Client: An exposed tryptophan on a strand marks this site on the DUF1433 domain-containing protein from Listeria floridensis. The target sequence is: MKNQEKELIQEQKPRIEKFLNYNFNNIKSISLTNTYTNPTGVVHIEGYINDDKKLWIDAAVSGKNGVEVVNVTNYIDDHYVKPQYRYKFKNVTDIETEEKAKKKESSSTTTPKKRTFSSRYLR

My starting minibinder, 91 residues long, is: MDNEELLRKAEQKLQEAKKELRKNPDKPVEVEIDPNLSIEVTSDGGVKITIKEDDKVLGVGKSKYPPKPDMGINVTDVAKGVVNFYIEVKK

In silico complex, binder last:
């Protein structure tokens, strides 16, 4: 049994879940099954979504904060991605930054779309 | 730009390149991370990294990151490789 593998998966699972749920629709379950280290030393966490092993995912552990992007099969990308993220995913750090900004400013009205205030304020 | 910010920027630009490679798999995609750091990526996972300083080429690196069937290249693997090469060239 690989205790280090279980610890890494448990540590990174919240970040993987945040990435997947933010960028994709209809994520019903996320199963993380194992790790591997590629020849260049990058650790990867493998798994799948929705109890379907054909819908597999590969989360490389990057940087000091861990997972930022989860690589998904082309099928997941084509059929599950939210339309606004089809061309560019939002990574975990950017999601967290956005969440902090929303906490400071409640956006309970109709559409907290970025285009309604992000493109016009200089920052 | 520190190395963590470089990694994240490379990941973002490589995500865009990956999508373009799916649309046009026979055409290499050139990605500019900043004026002194560019990457050329091919659909077979070939990567060419060019680093400049004061309009002079400091280094050129070539690597291969085999795409997985049904998933393509792993953008984080490529981005980590870019950062590692950048660090080595800037020593």
């Amino acid at each position: 049994m690989k205790n280090q593998e279980k610890e890494l998966i448990q540590e990174q699972k919240p970040r993987i879940e945040k990435f997947l749920n933010y960028n994709f629709n209809n994520i019903k379950s996320i199963s993380l099954t194992n790790t591997y280290t590629n020849p260049t030393g990058v650790v990867h966490i493998e798994g799948y979504i929705n109890d379907d092993k054909k819908l597999w995912i590969d989360a490389a552990v990057s940087g000091k904060n861990g997972v930022e992007v989860v690589n998904v099969t082309n099928y997941i990308d084509d059929h599950y991605v939210k339309p606004q993220y089809r061309y560019k995913f939002k990574n975990v750090t950017d999601i967290e930054t956005e969440e902090k900004a929303k906490k400071k400013e409640s956006s309970s009205t109709t559409t907290p779309k970025k285009r309604t205030f992000s493109s016009r304020y200089l920052r | 730009m520190d190395n963590e910010e470089l990694l994240r920027k490379a990941e973002q630009k490589l995500q865009e390149a990956k999508k373009e490679l799916r649309k046009n798999p026979d055409k290499p995609v050139e990605v500019e991370i900043d004026p002194n750091l560019s990457i050329e990526v091919t659909s077979d996972g070939g990567v060419k990294i060019t680093i400049k300083e004061d309009d002079k080429v400091l280094g050129v690196g070539k690597s291969k990151y085999p795409p997985k069937p049904d998933m393509g290249i792993n953008v984080t693997d490529v981005a980590k490789g870019v950062v590692n090469f950048y660090i080595e060239v800037k020593k």

Consultant: That tryptophan is the target's Trp56, met by a binder loop, while the binder's first and second helices cover neighbouring patches. Every structure and binding effect here is computed, not measured.

Client: What does the first round, R22Y with T76L, do?

Consultant: It is predicted to bind far worse, and no reliable pose emerges. The binder's Arg22 normally pairs with the target's Asp77 and Asp78, while Thr76 sits against the target's Ala60 and Ser62. Lost charge or crowding by leucine could be responsible.

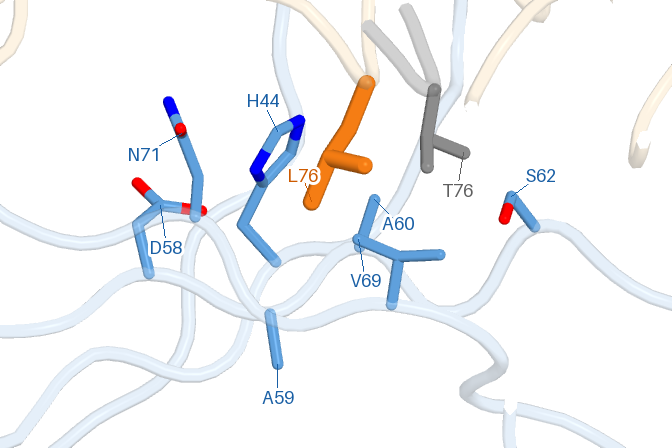
T76L near the target's Ala60 and Ser62, with the old side chain gray, the new one orange and target residues blue. Dashes in these pictures mark polar contacts in a single prediction; the text counts only contacts that most of the models share.

Client: And D77T?

Consultant: The modelled interface deteriorates sharply, leaving the placement uncertain. The binder's Asp77, in the second helix, hydrogen-bonds to the target's Asn38 and His44. A branched, neutral threonine probably cannot replace that carboxylate.

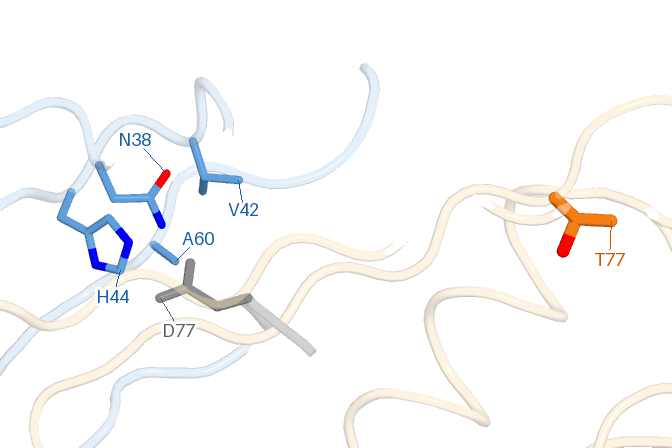
D77T laid onto the earlier pose, beside the target's Asn38 and His44.

Client: How about Q15L with E16V?

Consultant: That is predicted to boost binding, so both first-helix mutations enter the working design. Gln15 touches the target's Val69 and Phe89; leucine keeps only Phe89, plausibly a better greasy match. Position 16 just grazes the target's Tyr87 either way. Neither mutation can take sole credit.

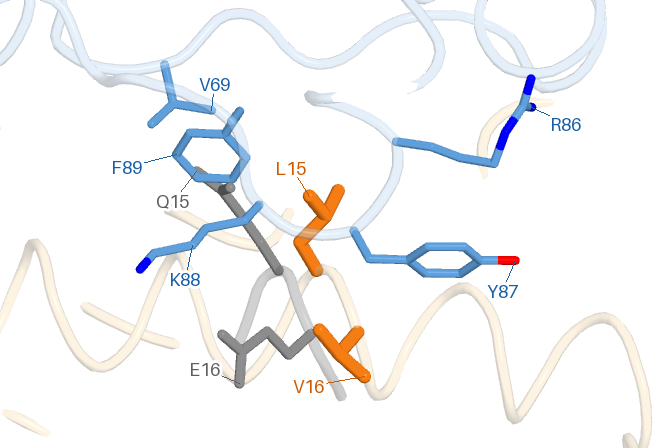
Q15L and E16V with the target's Val69, Tyr87 and Phe89.

Client: What about D77N?

Consultant: It is a poorer predicted binder. Asparagine keeps the hydrogen bond to the target's His44 but loses Asn38. Holding both seems to need aspartate's two accepting oxygens.

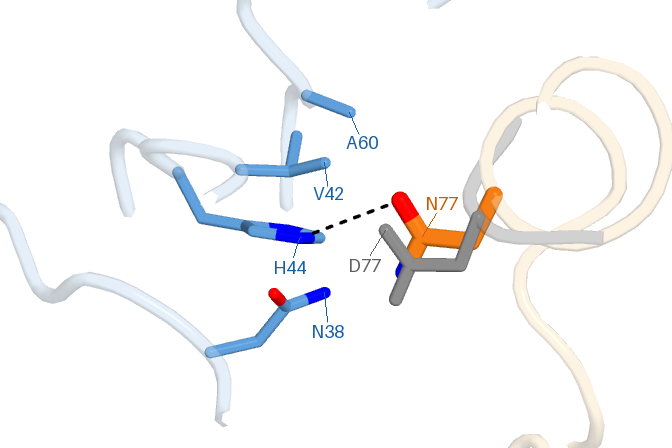
D77N beside the target's Asn38 and His44.

Client: Next round, E11K with R22L?

Consultant: Binding is much less likely, by the model. Glu11, in the first helix, rests on the target's Val69, which lysine only brushes. Leucine at 22 still touches the target's Asn74 but cannot pair with Asp78. The helix's early contacts also loosen, and the blame cannot be divided.

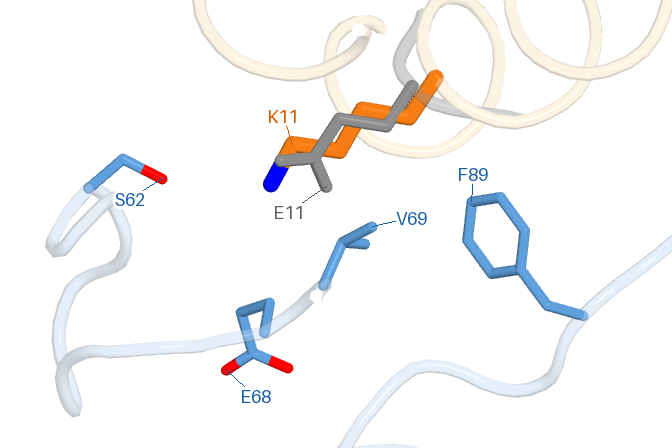
E11K among the target's Ser62, Glu68, Val69 and Phe89.

Client: L7N together with D70N?

Consultant: The pair is predicted to diminish binding. Asparagine largely gives up Leu7's packing on the target's Ser62. Loop position 70 keeps its backbone-to-backbone bond with the target's Asn74 but loses a further hydrogen bond there. Either loss could matter.

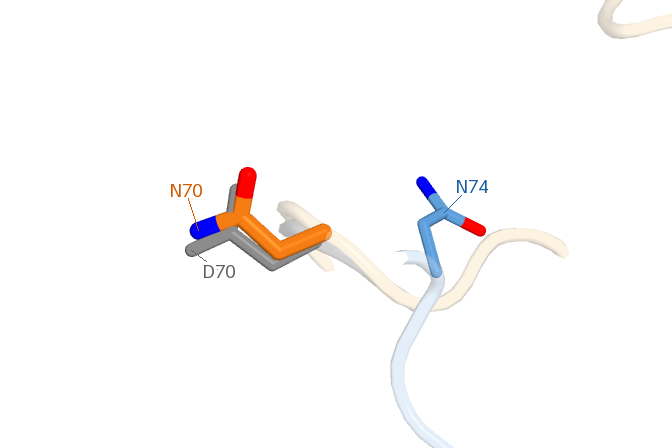
D70N beside the target's Asn74.

Client: Suppose M71I accompanies D77N?

Consultant: That is predicted to bind far worse, with no dependable pose. The binder's loop residue Met71 lies across the target's Trp56, Ile57, Asp58, Asn71, Val72 and Thr73. D77N alone costs less, so isoleucine probably adds harm, lacking methionine's flexible reach.

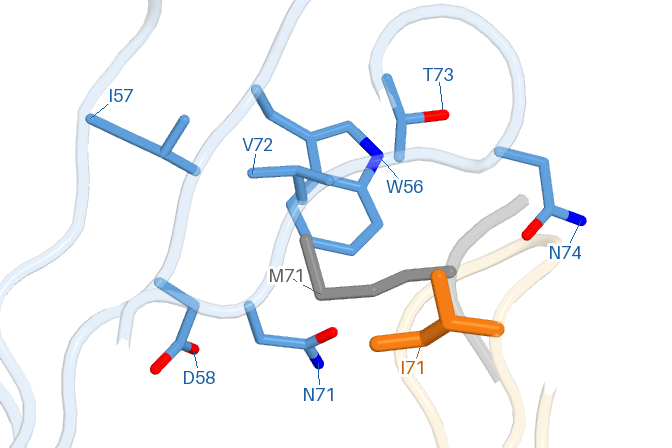
M71I against the target's Trp56 to Asp58 and Asn71 to Asn74.

Client: What does Q12N do?

Consultant: Predicted binding is essentially unchanged, so Gln12 stays. This first-helix residue touches the target's Phe89 and hydrogen-bonds to its backbone. The shorter amide bonds to the target's Asn91 instead, apparently an even trade.

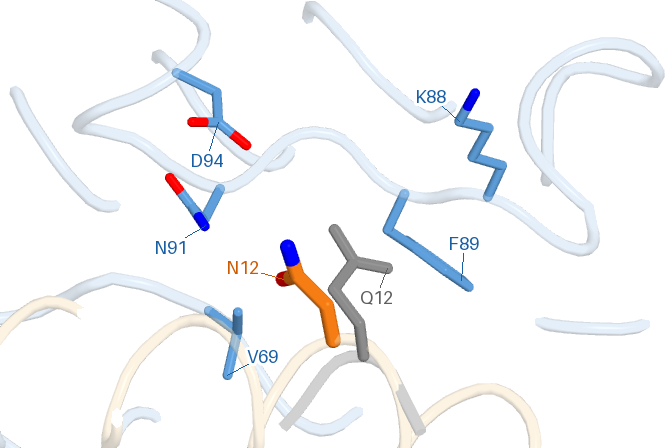
Q12N near the target's Phe89 and Asn91.

Client: And Q12K?

Consultant: The modelled interface holds level. Lysine drops the backbone bond, lies against the target's Phe89 and Asn91, and forms a salt bridge with Asp94. That brings no net gain, so it is not kept.

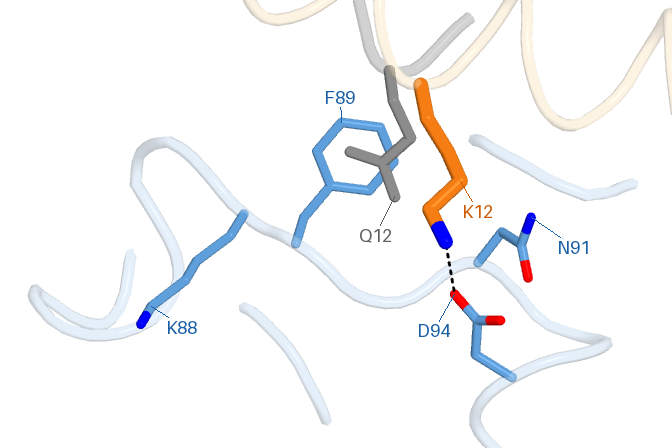
Q12K with the target's Phe89, Asn91 and Asp94.

Client: How does K23E fare?

Consultant: It is predicted to bind worse. Lys23, in the first helix, only skims the target's Tyr87, and glutamate makes no lasting contact. Such slim contacts explain little, though negative charge may be unwelcome near the target's Asp77 and Asp78.

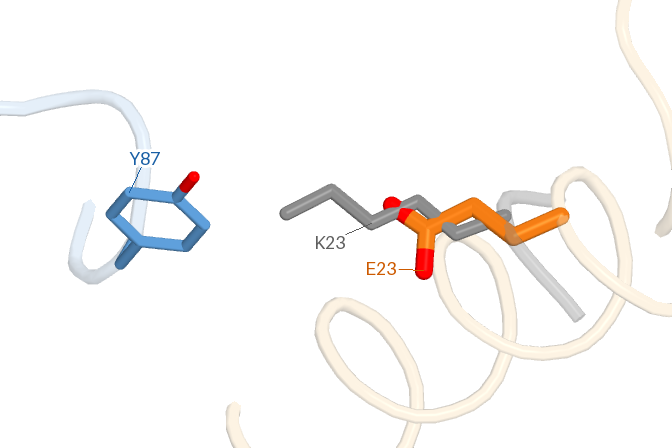
K23E near the target's Tyr87.

Client: What about R22P with K80Y?

Consultant: The design is about as likely to bind, by the model, and neither mutation is kept. Proline loses the salt bridge to the target's Asp78. Tyrosine, in the second helix, retains Lys80's packing on the target's Val42 but not its contacts with Ser62. The Arg22 bridge therefore looks dispensable, at least in this pairing.

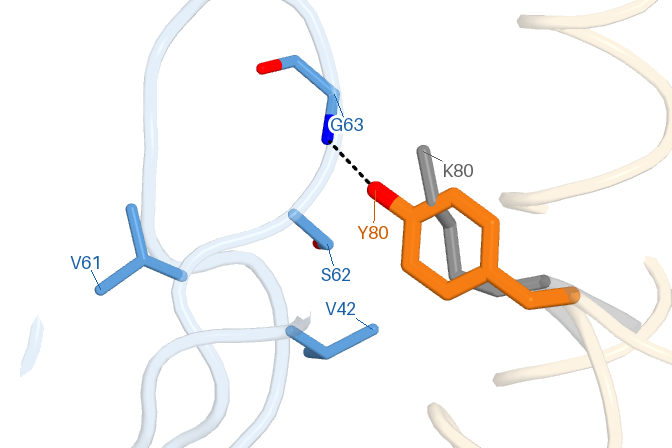
K80Y by the target's Val42 and Ser62.

Client: And a round with R8Y?

Consultant: Predicted binding hardly moves. Like Arg8 in the first helix, tyrosine leans on the target's Asn91, and it adds packing and a hydrogen bond with Asp94. The extra contact earns nothing evident, so arginine stays.

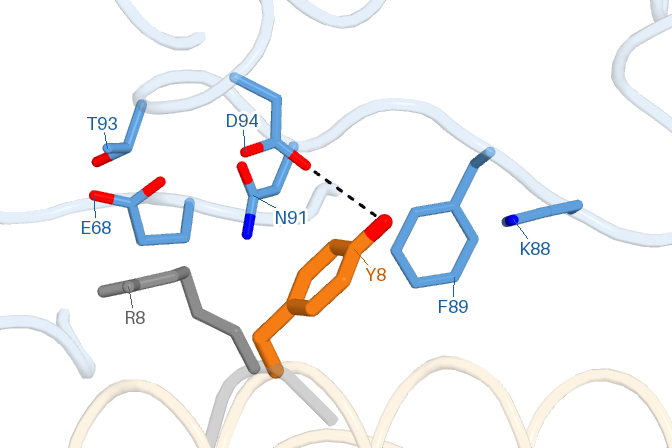
R8Y beside the target's Asn91 and Asp94.

Client: Q12R with I73T?

Consultant: It is a comparable predicted binder, and the working design stands. Arginine exchanges the target's Phe89 for a salt bridge with Asp94. Loop position 73 scarcely meets the target's Asn71 before or after, so both positions appear tolerant.

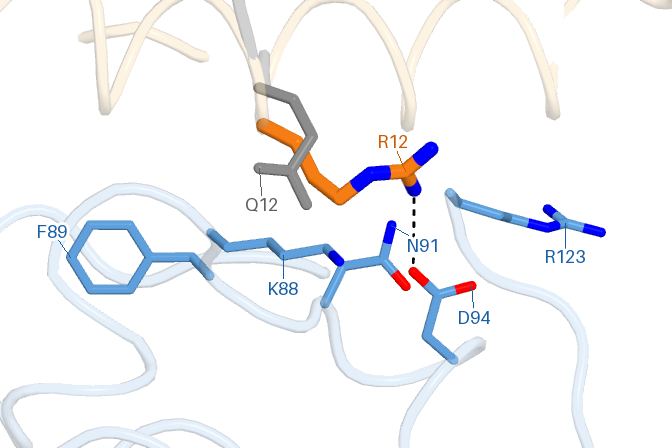
Q12R near the target's Phe89 and Asp94.

Client: What happens with M71I and N74Q?

Consultant: The modelled interface deteriorates severely, and no trustworthy pose remains. The mutations alter both Met71's broad footing and the binder's Asn74, a loop residue that hydrogen-bonds to the target's Asn71. Isoleucine is again suspect, but the longer glutamine may contribute.

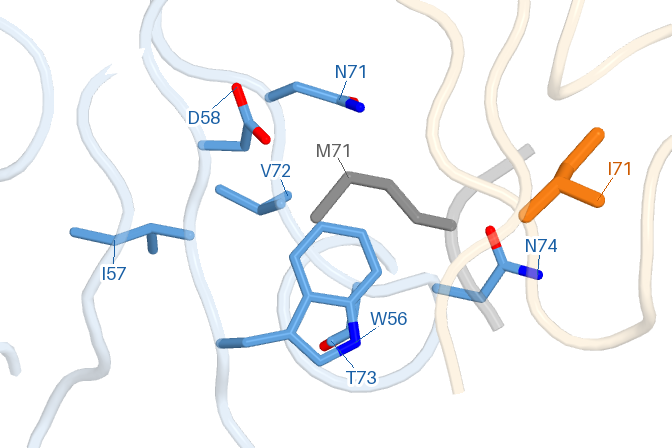
M71I with the target's Trp56, Asp58 and Asn71.

Client: T76N by itself?

Consultant: That is predicted to diminish binding greatly. Asparagine still touches the target's Ala60 but loses Ser62, and the binder's nearby Asn74 and Val75 lose their hydrogen bonds to the target's Asn71. Together with the leucine round, this suggests room for only a compact side chain.

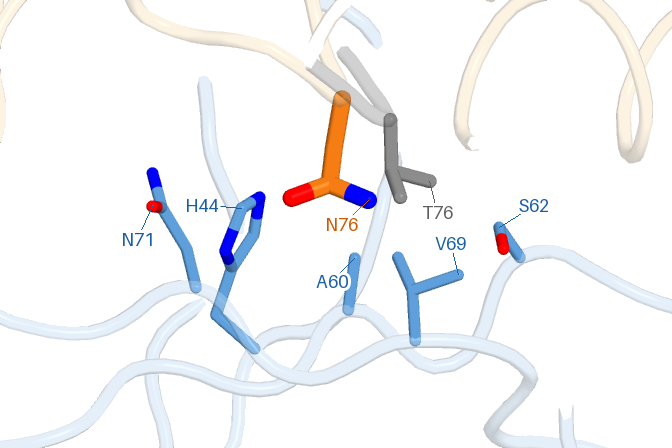
T76N among the target's Ala60, Ser62 and Asn71.

Client: How about L7S with M71D?

Consultant: It is a far poorer predicted binder. Serine lets go of the target's Ser62, and aspartate keeps only Trp56 from methionine's broad patch. A short acid near the target's Asp58 is probably a bad fit, though the effects are not separated.

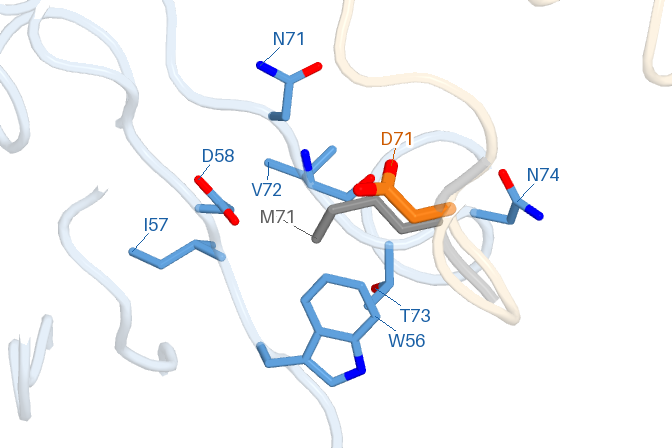
M71D near the target's Trp56 and Asp58.

Client: And E11Q?

Consultant: It is predicted to bind better and joins the working design. Glutamine rests on the target's Val69 just as glutamate does, so contacts do not explain the gain. Removing negative charge near the target's Glu68 may help. The lysine round cautions against going further, though it includes another mutation.

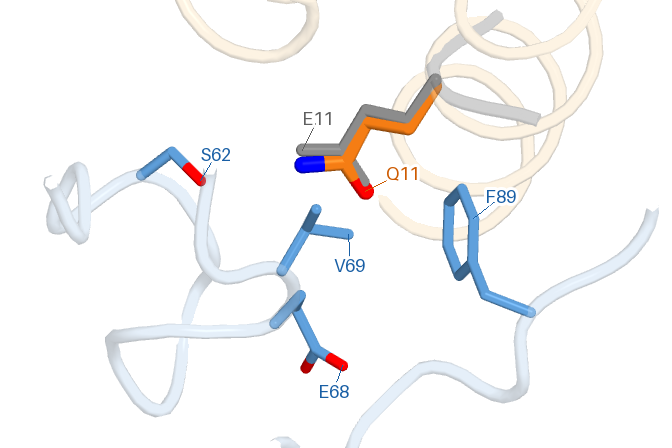
E11Q beside the target's Glu68 and Val69.

Client: Which design comes out best overall?

Consultant: The one carrying E11Q, Q15L and E16V, a better predicted binder than the start, with a confidently modelled interface: MDNEELLRKAQQKLLVAKKELRKNPDKPVEVEIDPNLSIEVTSDGGVKITIKEDDKVLGVGKSKYPPKPDMGINVTDVAKGVVNFYIEVKK

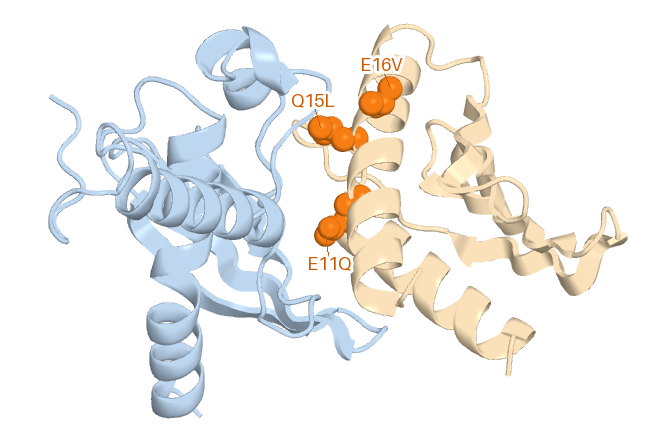
The whole final complex, target pale blue and binder pale orange, with side chains that differ from the start as orange spheres.

Client: So what does this target want from a binder?

Consultant: The predictions favor aspartate at binder position 77, bonding to the target's Asn38 and His44, and a compact threonine at 76 against Ala60. They also favor a long, flexible methionine at 71 across the target's Trp56 patch, although it is never mutated alone. The binder's Lys68 pairs with the target's Glu46 and Asp58, and its Lys19 with the target's Asp77, but both are untested.

Along the first helix, they favor neutral glutamine at 11 over the target's Val69, leucine at 15 against Phe89 together with valine at 16, and probably leucine at 7 against Ser62. Binder positions 8 and 12 accept alternatives, and reaching the target's Asp94 brings no predicted benefit. The changes to avoid are losing the carboxylate at 77, enlarging 76, putting a branched or acidic residue at 71, and placing an acid at 23.